# Substitutions in a minibinder directed at the curli subunit CsgB

The target was CsgB, the minor curlin subunit that nucleates the assembly of bacterial curli fibres. The site centred on its two C-terminal β-strands, each of which paired with a strand of a 63-residue minibinder.

Target sequence: MKAIGLLATLVTSGSAFADVSLQLTSLLERHALANGVDITQLGDLNVADVTQGGDTNYAVLLQQGVLNQVLLQQYGSGNQAQIRQFGNNNTADILQQGESNLIQLEQWGNRGFSIEQIGNGAEISIIQY

Starting binder sequence: SLRIFLIIYPDGSIDLVVRDENGEIIVQKEFPPEDEDEDEDEDEPNDFGLRLSDDGNIELIQQ

Predicted complex (target, then binder):
Amino acid sequence: MKAIGLLATLVTSGSAFADVSLQLTSLLERHALANGVDITQLGDLNVADVTQGGDTNYAVLLQQGVLNQVLLQQYGSGNQAQIRQFGNNNTADILQQGESNLIQLEQWGNRGFSIEQIGNGAEISIIQY
Amino acid sequence: SLRIFLIIYPDGSIDLVVRDENGEIIVQKEFPPEDEDEDEDEDEPNDFGLRLSDDGNIELIQQ
Repeated sequence: MKAIGLLATLVTSGSAFADVSLQLTSLLERHALANGVDITQLGDLNVADVTQGGDTNYAVLLQQGVLNQVLLQQYGSGNQAQIRQFGNNNTADILQQGESNLIQLEQWGNRGFSIEQIGNGAEISIIQY
Repeated sequence: SLRIFLIIYPDGSIDLVVRDENGEIIVQKEFPPEDEDEDEDEDEPNDFGLRLSDDGNIELIQQ
């Protein structure tokens, strides 16, 4: 029974949908084995230093202002860091180690923060005003 | 796996919530600001550190 009318919208025509989903999954898996960094710096003299060891670690950094600094080290697999700095002379020194850990750091003004996260599936979210 | 949420306010007060993997709060602390007179110092410390280790130790350090 092809494209069964009921779930034909879904179930029996699934072979074609499964093929597309599998190809997309395979493509995403190849890209997911790579580490990634996305750094946006708005203003002057902002510094971002990212070191990634292992697979599928991702860093998204936004520095807006002057003399903001990020040092990020990610080791392991699937770690994600999102750091946003607004203002001047914010500093962040971050170490992530393990599997599937998440750090979100947002700094306003001239703040300093250091983070050492060692774990599996751990999540740290920080807002500094 | 622990989930740590931390807010540090301009007056130096701190909200800390730590949840376990099931979403249950295992630590909930509010740290009041230091003495108001101390917070008027132009050079008050702006640096903090947080360390989370494999054994579940959580250290919040003001530098």

The binder's first strand ran along target Glu123 to Tyr129, and its fourth along target Gly112 to Ile118, bringing hydrophobic side chains against target Phe113 and Ile124. Below, residues numbered up to 63 belong to the binder and higher numbers to the target.

All structures were computed, and every effect was derived by comparing predicted interfaces rather than by measurement. Each mutant was made from, and judged against, the parent sequence, meaning the best design at that point.

## P10F+S53E

Binder Pro10, in the loop after the first strand, rested against target Tyr129, while Ser53 in the fourth strand grazed Ile118. With P10F+S53E in place, the binder was predicted to underperform the parent sequence, which was retained. The mutant could not be placed reliably on the target, so no contacts were available to explain the loss or assign it to either substitution.

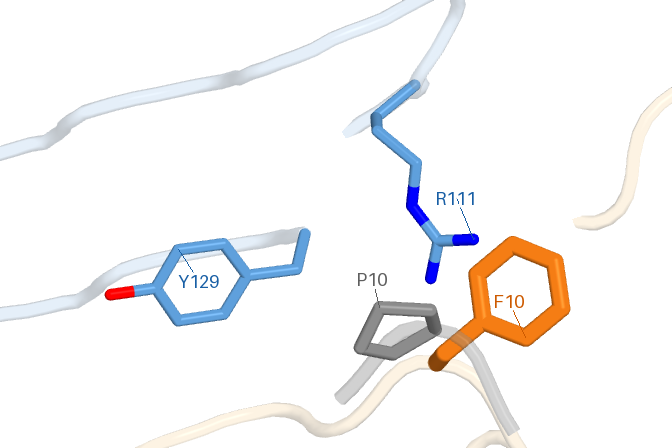
P10F near target Arg111 and Tyr129, with the old side chain in gray, the new one in orange and target residues in blue. These views use one predicted model apiece and draw its polar contacts as dashes; the text goes by what most predictions agree on, which may be fewer bonds.

## F48W+D54V

Phe48, in the fourth strand, lay against target Phe113 and made backbone hydrogen bonds with Gly112 and Ser114. Loop residue Asp54 met Ile118 through both packing and backbone bonding. For F48W+D54V, the prediction was essentially no change from the parent sequence, and the pair was not adopted. Both new residues reproduced the old contacts, suggesting that the strand pairing could accommodate these side chains.

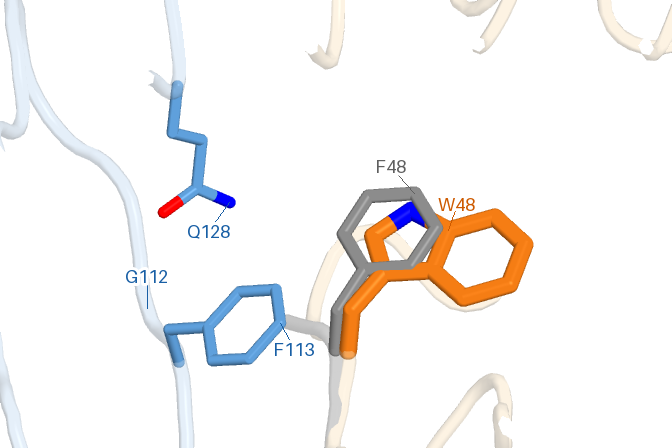
F48W with target Gly112, Phe113 and Gln128.

## F48Y

The same Phe48, beside target Phe113, was next given a hydroxyl group. Modelled on the target, F48Y was a probable improvement, and the mutant became the parent sequence. Tyr48 kept the packing and backbone bonds of phenylalanine, so the contacts did not explain the gain. A ring with a polar tip may have suited a partly exposed position.

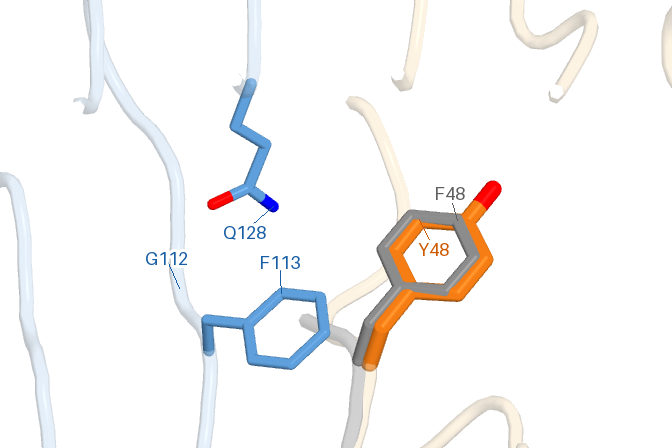
F48Y with target Gly112, Phe113 and Gln128.

## I4V+F5E

In the first strand, Ile4 packed against target Ile124 and paired with the backbone of Glu123 and Ser125, while Phe5 leaned on Ser125. Carrying I4V+F5E, the binder was predicted to bind more readily, and both substitutions were kept. Val4 preserved the contacts of isoleucine, whereas Glu5 only brushed Ser125. No added contact accounted for the gain, and neither substitution could be credited separately.

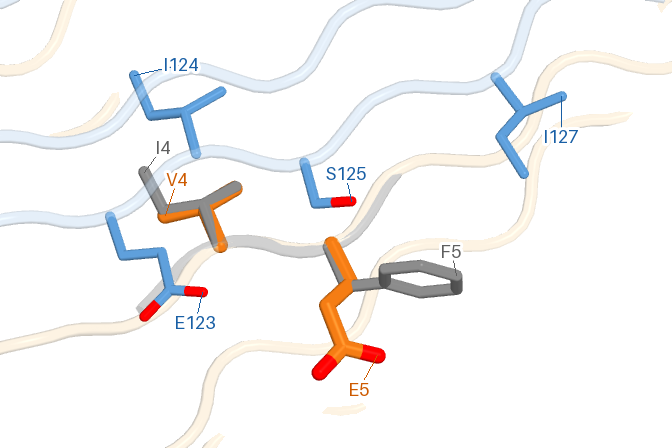
I4V+F5E with target Glu123, Ile124, Ser125 and Ile127.

## S1G+G49V

In the parent sequence, the N-terminal Ser1 made only glancing contact with the target turn from Asn120 to Ala122, as did Gly49 of the fourth strand with Phe113 and Ser114. When the binder took on S1G+G49V, the computed result was improved binding, and the pair was carried forward.

Gly1 formed backbone hydrogen bonds with Asn120 and Gly121, and Val49 packed against Ser114. Elsewhere, Asp47 lost its hydrogen bond to the Gly112 backbone, and Arg51 its salt bridge with Glu116. Glycine's flexibility may have let the terminus reach the turn, and the β-branched valine may have steadied its strand, although the effects were not separated.

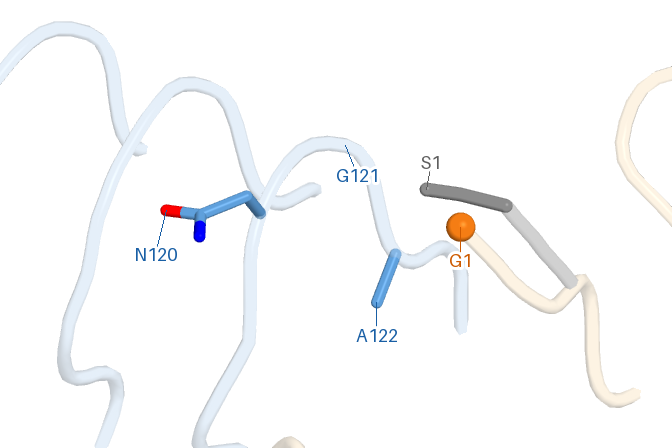
S1G with target Asn120, Gly121 and Ala122.

## I7T+N46Y

Ile7, in the first strand, lay against target Tyr129. Asn46, in the loop before the fourth strand, by now scarcely reached Gly112. With I7T+N46Y in place, the binder was predicted to outbind the parent sequence and replaced it.

Thr7 stayed against Tyr129. Tyr46 spread across Thr91, Asp93, Gly112, Phe113 and Ser114 and hydrogen-bonded to Asp93, while neighbouring Asp47 gained hydrogen bonds to the Gly112 backbone and to Gln128. A broad ring ending in a hydroxyl suits such a partly polar surface and plausibly contributed, but N46Y was not tested alone.

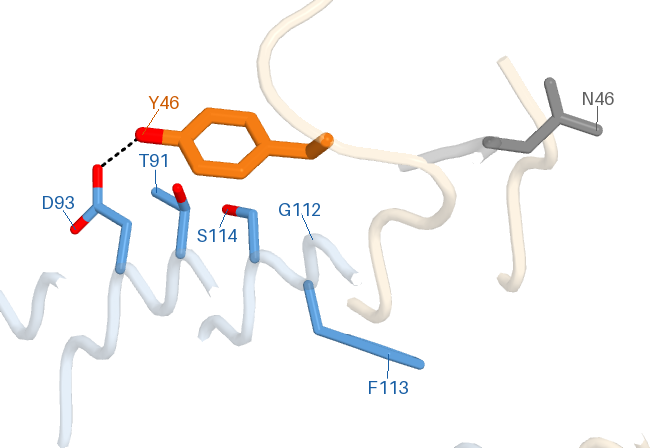
N46Y with target Thr91, Asp93, Gly112, Phe113 and Ser114, the old binder laid onto the new pose.

## I8V+V27F

Ile8, in the first strand, packed against target Phe113 and Gln128 and paired with the backbone of Ile127 and Tyr129. Val27, in the third strand, had no persistent target contact. The prediction for I8V+V27F was a regression from the parent sequence, and the pair was dropped.

Val8 kept its backbone bonds and its contact with Gln128 but no longer reached Phe113, and Phe27 did not engage the target. Hydrogen bonds from Gly1 to Asn120 and from Asp47 to Gln128 also disappeared. The shorter valine probably loosened the hydrophobic packing, though an effect of Phe27 on the fold could not be excluded.

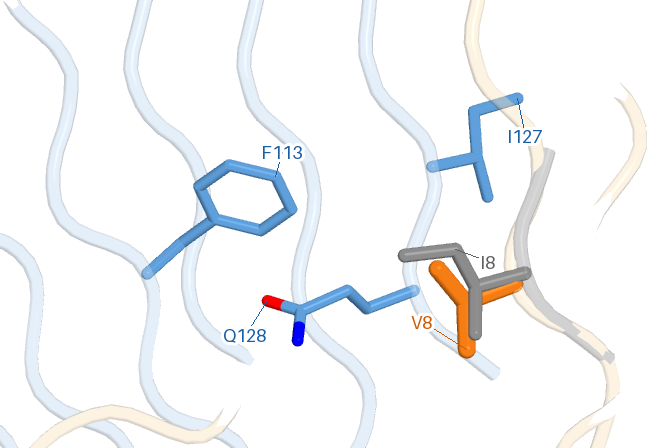
I8V with target Phe113, Ile127 and Gln128.

## L60F

Leu60, in the fifth strand, lay just within reach of target Phe113. In the modelled complex, L60F was probably neutral, and leucine was retained. Phe60 remained equally marginal, and the bond between Asp47 and Gln128 was lost. The position seemed too peripheral for an aromatic ring to add useful packing.

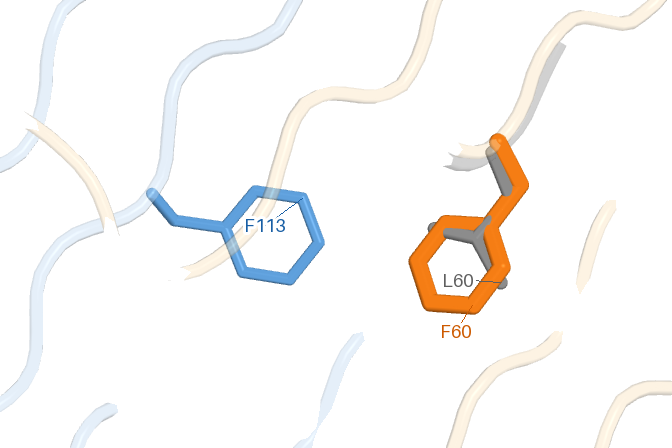
L60F with target Phe113.

## R3Y+L50S

Arg3, in the first strand, rested on target Glu123. Leu50, in the fourth, bridged Phe113 and Ile124 while pairing with the backbone of Ser114 and Glu116. Bearing R3Y+L50S, the binder was predicted to bind far less readily, and the mutant was discarded. No dependable arrangement of the complex emerged. Placing a small polar serine between hydrophobic target residues was a likely cause, although removing the positive charge beside Glu123 may also have mattered.

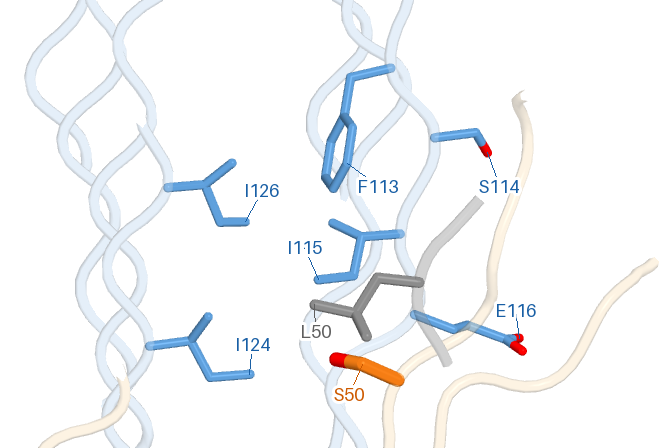
L50S with target Phe113, Ser114, Ile115, Glu116, Ile124 and Ile126.

## E34K

Glu34 sat in a binder loop with no lasting target contact. Were the binder to take on E34K, the prediction indicated, binding would hardly change, so the parent sequence stood. Lys34 likewise found no partner, which presumably explained why the charge reversal mattered little.

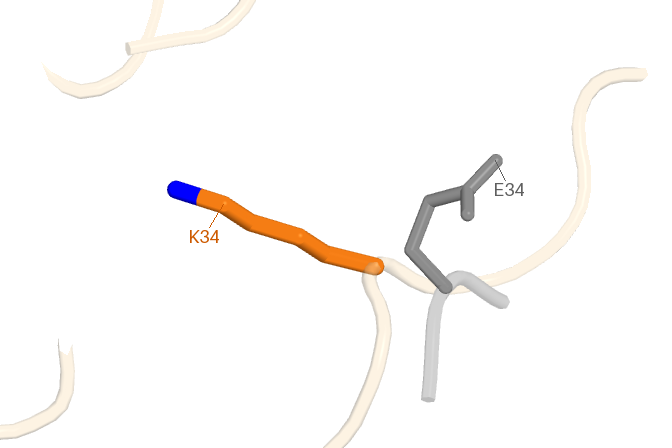
E34K, with no target residue close enough to be drawn.

## I8V+S53Y

Ile8, which contacted target Phe113 and Gln128, was shortened again, this time alongside replacement of Ser53, which skimmed Ile118. With I8V+S53Y in place, the modelled binder fell short of the parent sequence, and neither substitution was kept.

Tyr53 packed against Ile118, Leu50 reached Ile126, and Arg51 regained its salt bridge with Glu116, yet Val8 again lost Phe113. Since both mutants containing I8V fared worse, this contact appeared important, although the substitution was never isolated.

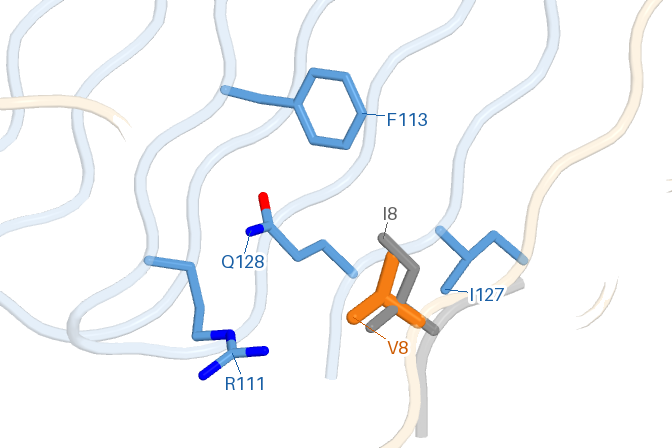
I8V with target Arg111, Phe113, Ile127 and Gln128.

## P33A

Pro33 occupied a binder loop and made no sustained contact with CsgB. For P33A, the computed comparison showed no appreciable change from the parent sequence, which was retained. Ala33 also stayed clear of the target, suggesting that the interface did not depend on proline's rigidity here.

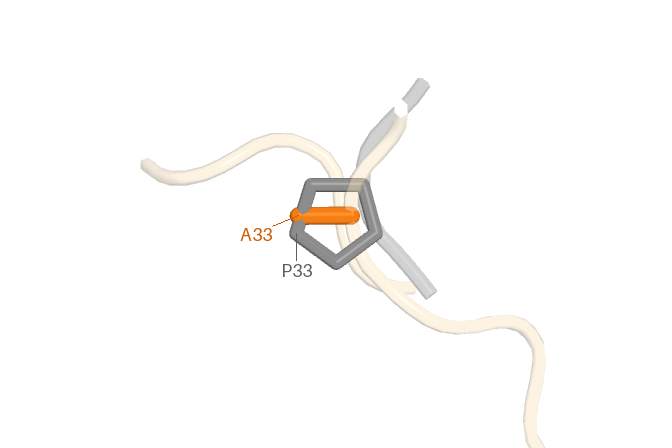
P33A, with no target residue near enough to be shown.

## R3N+P45Y

Arg3 lay against target Glu123, and loop residue Pro45 lightly touched Thr91 and Gly112. Modelled on the target, R3N+P45Y was a probable impairment, and a large one, so the pair was rejected.

Asn3 kept the packing with Glu123 and added a hydrogen bond, and Tyr45 settled against Arg111. However, Tyr46 lost its contacts with Thr91 and Asp93, including the hydrogen bond. Proline may have held the loop in a shape that presented Tyr46 to this patch. The loss of Arg3, common to both mutants at that position, remained another possible cause.

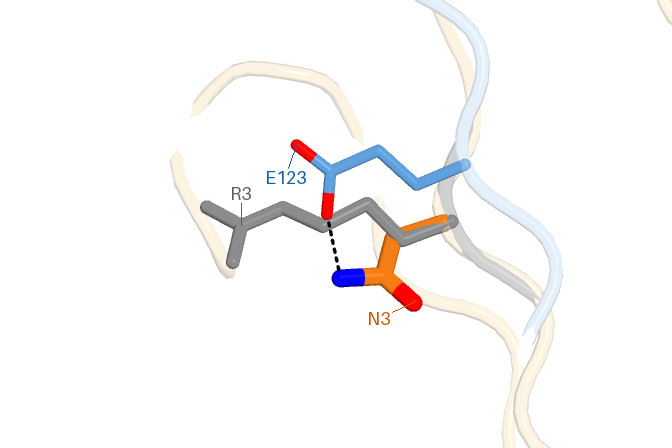
R3N with target Glu123.

## R51D

Arg51, in the fourth strand, packed against target Glu116, though without a salt bridge in the parent sequence. Carrying R51D, the binder was expected to bind much less readily, and arginine was kept.

Asp51 made no stable target contact, and the binder shifted. Gly1 lost its backbone bonds to Asn120 and Gly121, and Tyr46 left Thr91. The likeliest explanation was that a short acidic side chain both gave up the packing and repelled Glu116.

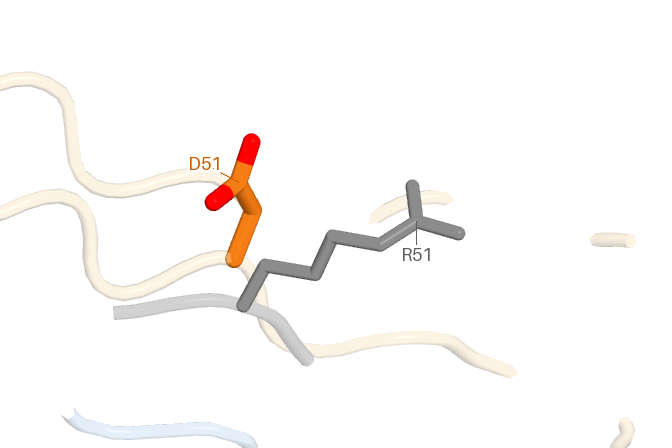
R51D, with the old binder laid onto the new pose and no target residue close enough to be drawn.

## V4D

Val4 contacted target Ile124, between its backbone bonds to Glu123 and Ser125. When the binder took on V4D, the predicted result was a severe loss of binding, and the parent sequence stood. The mutant had no reliable position on the target. Because isoleucine and valine had both been accommodated, the loss probably reflected the cost of burying a charge against Ile124, together with aspartate's low strand propensity.

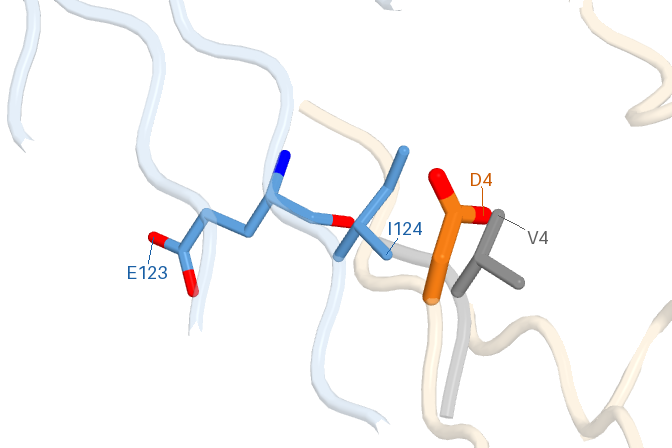
V4D with target Glu123 and Ile124, the mutant laid onto the earlier design's pose.

## L50F+L52S

Leu50 packed against target Phe113 and Ile124, and Leu52, on the same face of the fourth strand, against Gln117 and Ile124. With L50F+L52S in place, the binder was predicted to underperform the parent sequence, and the pair was set aside.

Phe50 maintained the contacts of leucine. Ser52 kept its backbone bonds with Glu116 and Ile118 but lost its packing. In addition, Asp54 no longer lay against Ile118, and Gly1 lost its bond to Asn120. This pattern pointed to the missing hydrophobic bulk at position 52, although crowding by Phe50 was also possible.

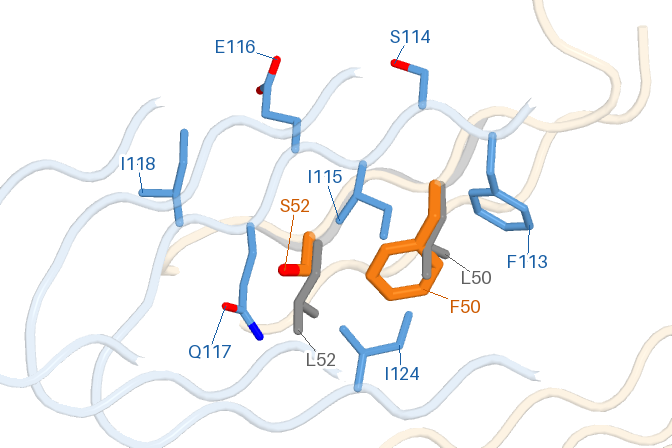
L50F+L52S with target Phe113 through Ile118 and Ile124.

## S1G+I4V+F5E+I7T+N46Y+F48Y+G49V

The best design overall was the parent sequence established by I7T+N46Y, which also carried F48Y, I4V+F5E and S1G+G49V. It was predicted to bind far better than the starting design, with a confidently modelled interface.

Final binder sequence: GLRVELTIYPDGSIDLVVRDENGEIIVQKEFPPEDEDEDEDEDEPYDYVLRLSDDGNIELIQQ

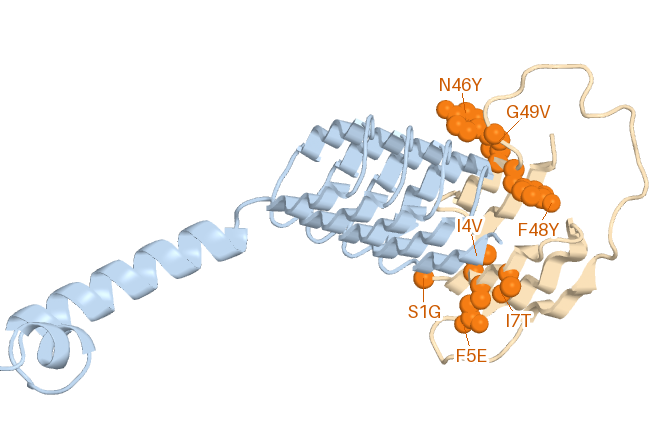
The final complex, with the target in pale blue, the binder in pale orange and side chains that differ from the start as orange spheres.

## What the predictions favored against CsgB

The predictions favored a binder that paired its backbone with both target strands and covered Phe113 and Ile124 with hydrophobic side chains. Binder Val4, Leu6, Ile8, Tyr48, Leu50 and Leu52 supplied this packing. Position 8 appeared to need the reach of isoleucine, and tyrosine was preferred to phenylalanine at 48, the only gain traced to a single substitution.

Around this core, the favored design had a long, basic Arg51 beside target Glu116 and a Tyr46 that reached target Thr91 and Asp93. A flexible Gly1 at the target turn and a strand-forming Val49 against Ser114 were favored as a pair. Substitutions at binder positions 33, 34 and 60 made little difference.

The predictions argued most directly against aspartate at positions 4 and 51. On the less certain evidence of paired substitutions, they also disfavored serine at 50 or 52, valine at 8, and replacement of Arg3, Pro10 or Pro45. New peripheral contacts did not rescue mutants in which position 8 lost target Phe113 or Tyr46 lost target Asp93.